Mutating a minibinder against a DJ-1/PfpI family protein

The target was a DJ-1/PfpI family protein from Gammaproteobacteria, possibly a single domain of it. The site centered on one of its beta strands and the adjoining loops.

Target sequence: MKTILIIAPEGGMLLEATGIADIFTRANQLRPADAPEPHYQVTLATTQPHHVIHGASGFKLLAEHRLCDLAPHTPFDTIMVTGRGLTEEEGDQVAQWLSQAAPYARRVVSVCGGALLLTQAG

Starting binder, 78 residues: PSMRELEEMARRLGVRATIVNDRGRVTVIAKSDRPGVKEEVERRLREMGVREYSVIQLPESASAAFVLDEDDSILAAN

A model of the two together, with the target as the first chain:
Amino acid sequence: MKTILIIAPEGGMLLEATGIADIFTRANQLRPADAPEPHYQVTLATTQPHHVIHGASGFKLLAEHRLCDLAPHTPFDTIMVTGRGLTEEEGDQVAQWLSQAAPYARRVVSVCGGALLLTQAG
Amino acid sequence: PSMRELEEMARRLGVRATIVNDRGRVTVIAKSDRPGVKEEVERRLREMGVREYSVIQLPESASAAFVLDEDDSILAAN
Repeated sequence: MKTILIIAPEGGMLLEATGIADIFTRANQLRPADAPEPHYQVTLATTQPHHVIHGASGFKLLAEHRLCDLAPHTPFDTIMVTGRGLTEEEGDQVAQWLSQAAPYARRVVSVCGGALLLTQAG
Repeated sequence: PSMRELEEMARRLGVRATIVNDRGRVTVIAKSDRPGVKEEVERRLREMGVREYSVIQLPESASAAFVLDEDDSILAAN
């Protein structure tokens, strides 16, 4: 079983996070019916000090984790960062956590979100 | 290089990209209609010291931006 952490920003496009979760869910459904455990276990973390992620659409997601509560040495197979909507502060928080967490993960993915550093540059 | 450094490289090139770092093997899926972006990204990765990389340039209009690998398929959310 491979653990997948999705980190989603406040104010972002929720389809990035939910779509990724659905891809892994579909992959589990394609496994043989007699498999005893899901191939992937997907979990969601927010960058916020609360468990609710507010989407740009006005919809909300309930995150199982807050990033501030996750020990960086937690062994996730894949850490996925959805990048749309990240403020400079959120980006710094995520980068700091990842600098410590990346050695314990097999792979890290930054999903194309359209969050350009133009806001940081000007 | 860190994920932040890789994201900065894409930003400086003005390219929307999905970036996968698998234990130092870096895959970049860049969406751009500008010619030569693949080669530019490859050059930047070499300058950053990345020894194993794969770069895919897709048209800006492309609806999928994920790389499939043999063990784990990653597809665009549709």

All structures and effects on binding described here were computed, not measured.

At the start, the binder's first strand paired with the target's strand, with binder I19, N21 and R23 making backbone hydrogen bonds to target S110, V108 and R106, respectively. In the binder's first helix, M3 rested on target V108 to S110, and E7 hydrogen-bonded to target S110. Each round mutated the parent sequence, meaning the best design so far.

In round 1, the binder bearing F66Y and A77L was predicted to engage the target about as tightly as the parent sequence did. Neither aromatic residue at position 66, in the third helix, held a lasting contact, and the new loop leucine only grazed target G19. Both changes seemed too peripheral to matter, and neither was kept.

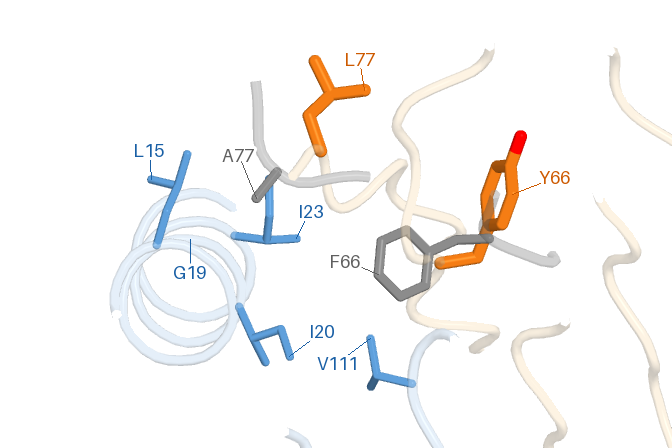
A77L and F66Y, with old side chains in gray, new ones in orange, and target L15, G19, I20, I23 and V111 in blue. The close-ups each come from a single predicted structure, whose polar contacts are dashed; the text counts only contacts that most of the models share.

For the E8F and T18R variant of round 2, predicted binding deteriorated sharply. Binder E8 had no stable contact, whereas T18 had lain against target V111 and hydrogen-bonded to the C112 backbone. The variant could not be placed reliably and was dropped. A long, charged arginine may have fitted poorly beside the paired strands, though E8F could also have contributed.

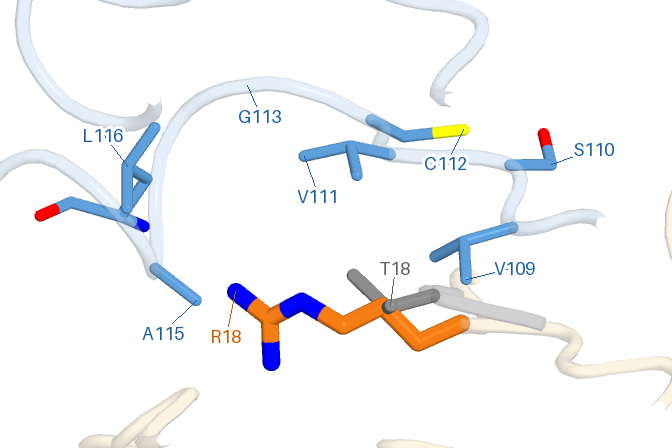
T18R with target V109 to G113, A115 and L116.

With E7M and I19A in round 3, the binder was expected to bind far less strongly. Methionine still touched target S110 but lost the glutamate's hydrogen bond. Alanine kept the backbone bond to S110, although it generally favors strands less than isoleucine does. Either change could have been costly, and both were discarded.

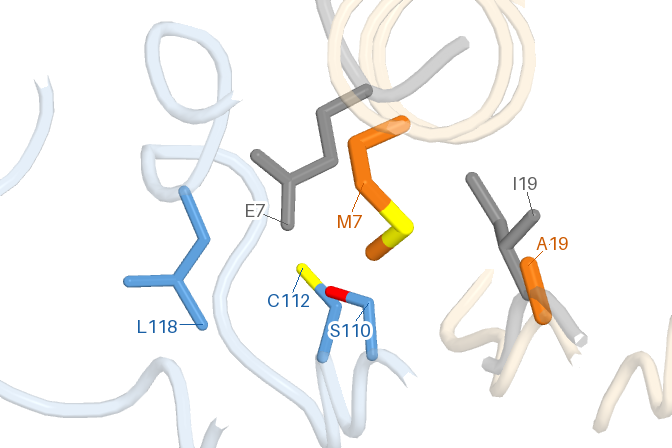
E7M and I19A with target S110, C112 and L118.

For A17F and L75Y in round 4, computed binding was about steady. Binder position 17 went from brushing the target strand to lying against C112 with a backbone hydrogen bond, while position 75 lost its faint touch on target I23. Elsewhere, the third helix gained a salt bridge to target K2 and lost one to R106. Gains and losses may have cancelled, and the parent sequence stayed.

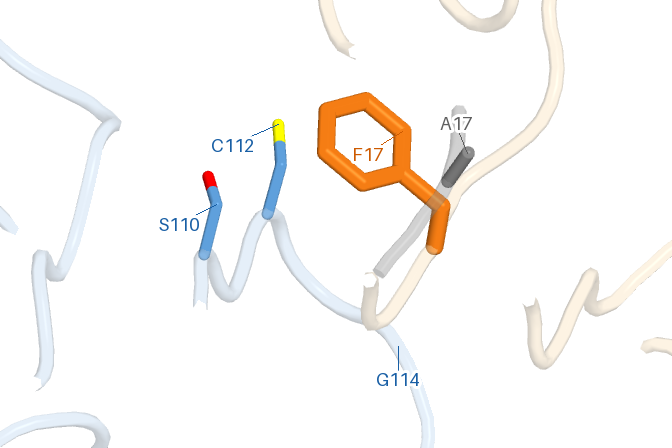
A17F with target S110, C112 and G114.

In round 5, the binder bearing M3L and D72A was modelled as engaging the target about as tightly as the parent sequence. Leucine covered the same target residues as methionine. Alanine gave up salt bridges to target K2, R106 and R107 and a hydrogen bond to Y40, but binder D69 picked up K2 and Y40, perhaps compensating. Neither mutation was carried forward.

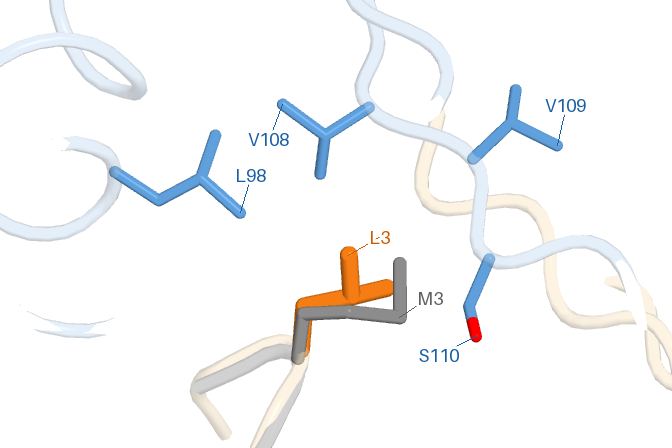
M3L with target L98, V108, V109 and S110.

For the R16E and L75I variant of round 6, predicted binding was essentially unchanged. Glutamate removed a positive charge near target R84 and still lay against C112, while isoleucine lost a marginal contact with target I23. Relieving the apparent repulsion brought no net benefit in this pair, which was set aside.

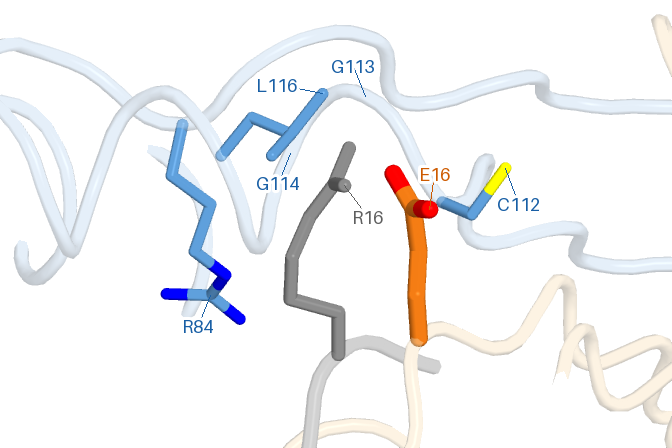
R16E with target R84, C112, G113, G114 and L116.

Given M3T and R16Q in round 7, the binder was expected to bind less strongly. Methionine had spanned target V108 to S110, but the smaller, more polar threonine reached only V108. Binder position 16 moved from target C112 to G113. Reduced hydrophobic cover was a plausible cause, though it was not isolated, and the pair was rejected.

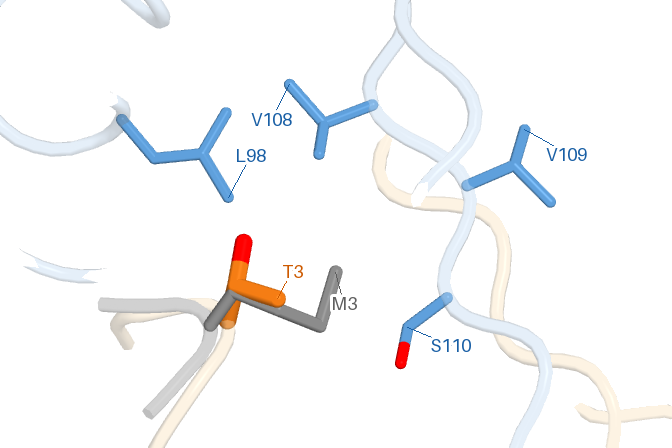
M3T with target L98, V108, V109 and S110.

For A17S and N21D in round 8, computed binding was lower. Serine, like alanine, only skimmed the target strand. Aspartate lost the backbone bond to target V108, binder T18 now paired with target S110, and binder M3 lost its hold on the strand. This suggested that the strands had slipped out of register, and the variant was not kept.

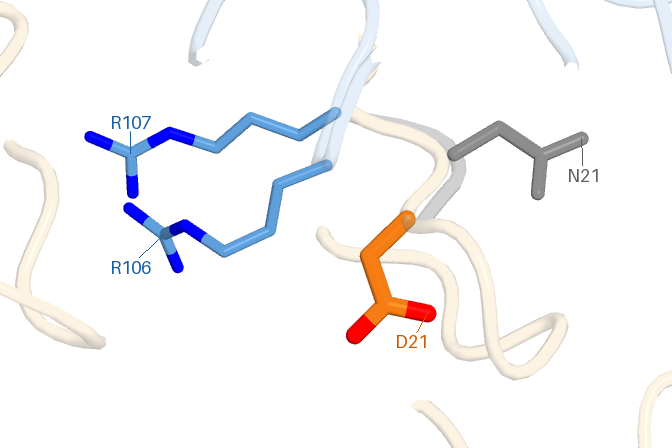
N21D with target R106 and R107, the old binder overlaid on the new pose.

In round 9, the binder bearing I19W and A77T was predicted to engage the target less tightly than the parent sequence did. Position 77 remained out of contact. Tryptophan kept the backbone bond and added packing against target V108 and S110, but binder M3 left that surface for target L98. The large ring may have displaced a useful neighbor. Both mutations were dropped.

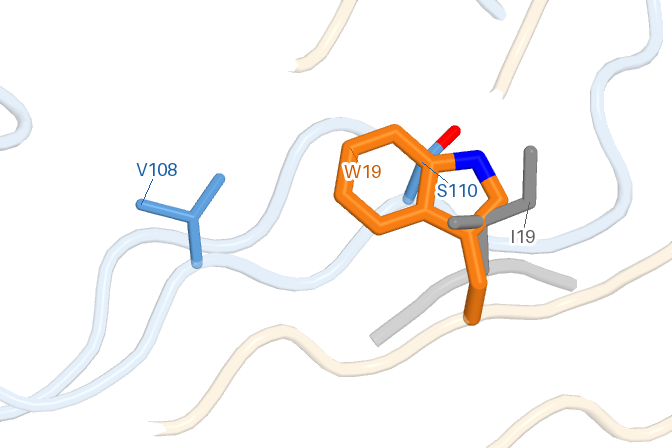
I19W with target V108 and S110.

For the M3L and A17R variant of round 10, modelled binding stayed about the same. Leucine retained methionine's contacts and also reached target L86 and L98. Arginine leaned on target C112 and formed a backbone bond there that alanine had lacked. The contacts did not explain the absence of a gain, and the parent sequence stood.

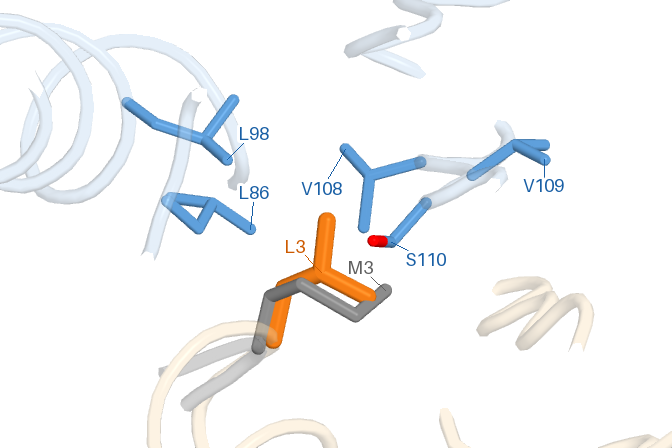
M3L with target L86, L98 and V108 to S110.

With T18I and N21D in round 11, the binder was expected to bind less strongly. It adopted a different pose, in which I18 traded threonine's contacts for a backbone bond to target S110 and packing against L118, while D21 lost the bond to target V108. The resemblance to round 8 cast suspicion on the shared N21D, although it was never tested alone. The pair was discarded.

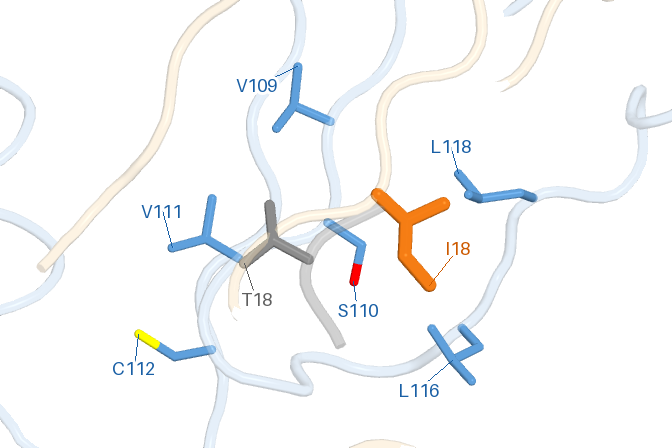
T18I with target V109 to C112, L116 and L118.

For A17Q and V20E in round 12, computed binding was lower. Glutamine gained a backbone bond to target C112, and glutamate kept valine's contact with target V109 while adding a salt bridge to R107. These contacts did not account for the decline. One possibility was that pressing a charge against a hydrophobic valine cost more than the salt bridge returned. Neither mutation was retained.

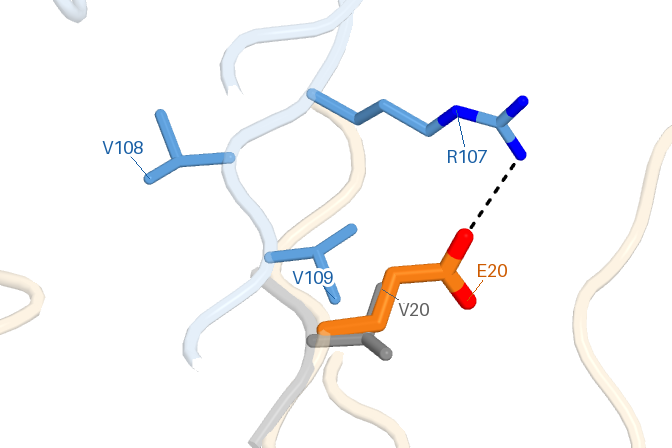
V20E with target R107, V108 and V109.

In round 13, the binder bearing T18Y and R23V was predicted to engage the target far less tightly than the parent sequence did. Binder T18 and R23 had held opposite ends of the pairing, at target C112 and R106, and no trustworthy arrangement emerged without them. As in round 2, bulk at position 18 may have interfered, but R23V could not be excluded. The variant was dropped.

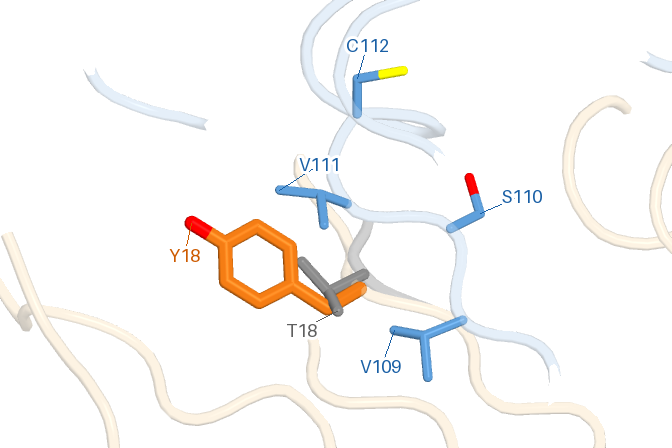
T18Y with target V109, S110, V111 and C112.

For the T18I and P35K variant of round 14, predicted binding improved. Isoleucine lost threonine's hydrogen bond and only brushed target V109 to V111 and A115, while loop position 35 had no lasting contact before or after. As the pose shifted, binder E7 settled against target C112, and binder R16 against target G113 and A115. The benefit may have come from this adjustment, though neither mutation could be credited alone. The variant became the parent sequence.

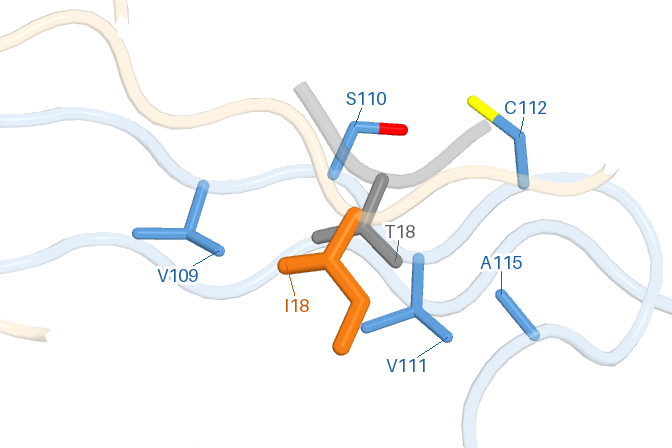
T18I with target V109 to C112 and A115.

Given K31V and A76M in round 15, the binder was expected to bind less strongly than the new parent sequence. In the second strand, valine replaced lysine's glancing contacts at target A115 and L117 with packing against L118, and position 76 stayed clear of the target. Binder R11 came near target R84, a possible source of repulsion, but the cause remained uncertain. Neither mutation was kept.

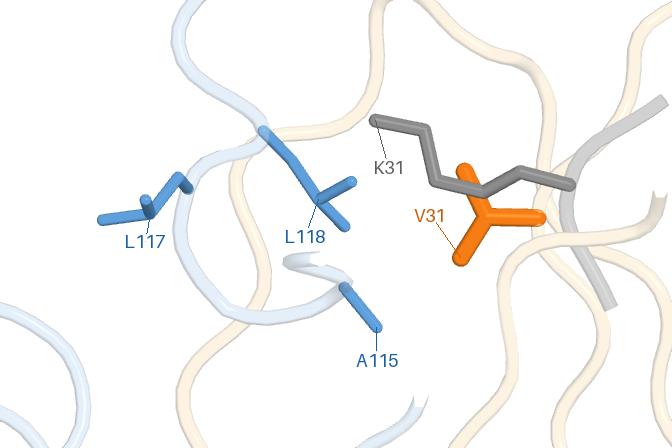
K31V with target A115, L117 and L118.

For A17S and D71L in round 16, computed binding was higher. Serine preserved the backbone bond to target C112 that alanine made in this parent sequence. Binder D71 had made no lasting contact, but leucine nestled against I20 and I23 on a target helix. Binder V67, L68 and D72 also gained packing against target L116, G19 and I23, respectively, while binder M3 lost target V109 and binder R4 lost target G91 and A95. Matching a hydrophobic side chain to a hydrophobic patch seemed the likeliest explanation, although D71L was not isolated. Both mutations were kept.

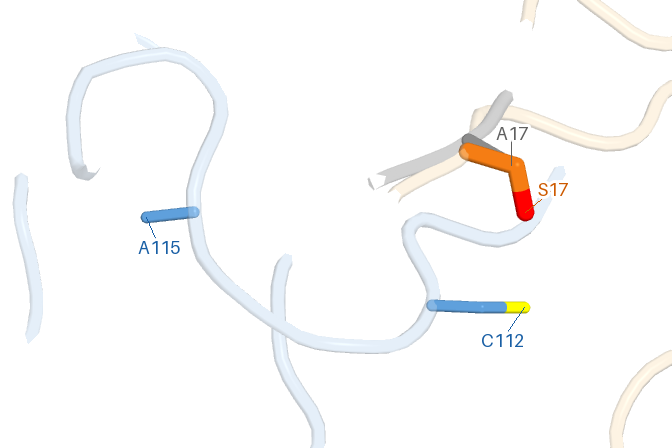
A17S with target C112 and A115.

The best design carried A17S, T18I, P35K and D71L. It was predicted to bind far better than the starting binder, and its interface was modelled with confidence.

Final binder: PSMRELEEMARRLGVRSIIVNDRGRVTVIAKSDRKGVKEEVERRLREMGVREYSVIQLPESASAAFVLDELDSILAAN

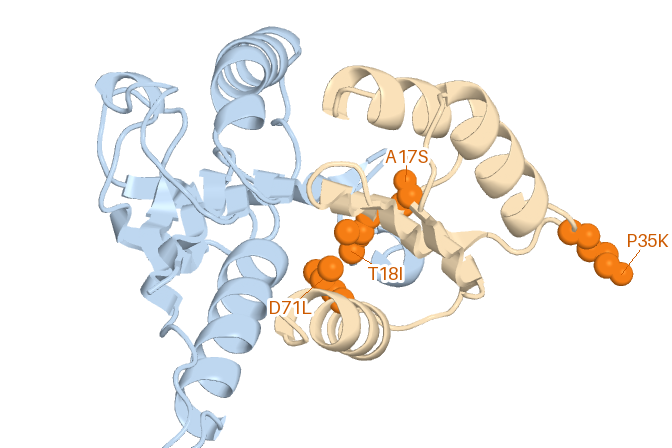
The whole final complex, with the target in pale blue, the binder in pale orange, and side chains that differ from the start as orange spheres.

Overall, the predictions favored a binder whose positions 17, 19, 21 and 23 paired through the backbone with target C112, S110, V108 and R106. Position 17 accepted varied side chains, while the best design had moderate-sized hydrophobic residues at 18 to 20 and asparagine at 21. In the first helix, the predictions favored methionine or leucine at position 3 and a glutamate at 7, which in the final model reached target S110 and R84. They also favored a hydrophobic face on the third helix, with binder A64, V67, L68, L71 and L75 covering target I20, I23, F24, L116 and L117. Acidic binder D22 and D72 complemented target R106 and R26.

The changes to avoid, each inferred from paired mutations, were bulky residues at binder position 18, a small polar residue at 3, and negative charge at 20 or 21. Variants that replaced binder E7, I19, R23 or K31 also fared worse. Extra contacts alone were a poor guide, and the predictions favored adding hydrophobic cover while keeping the strands in register.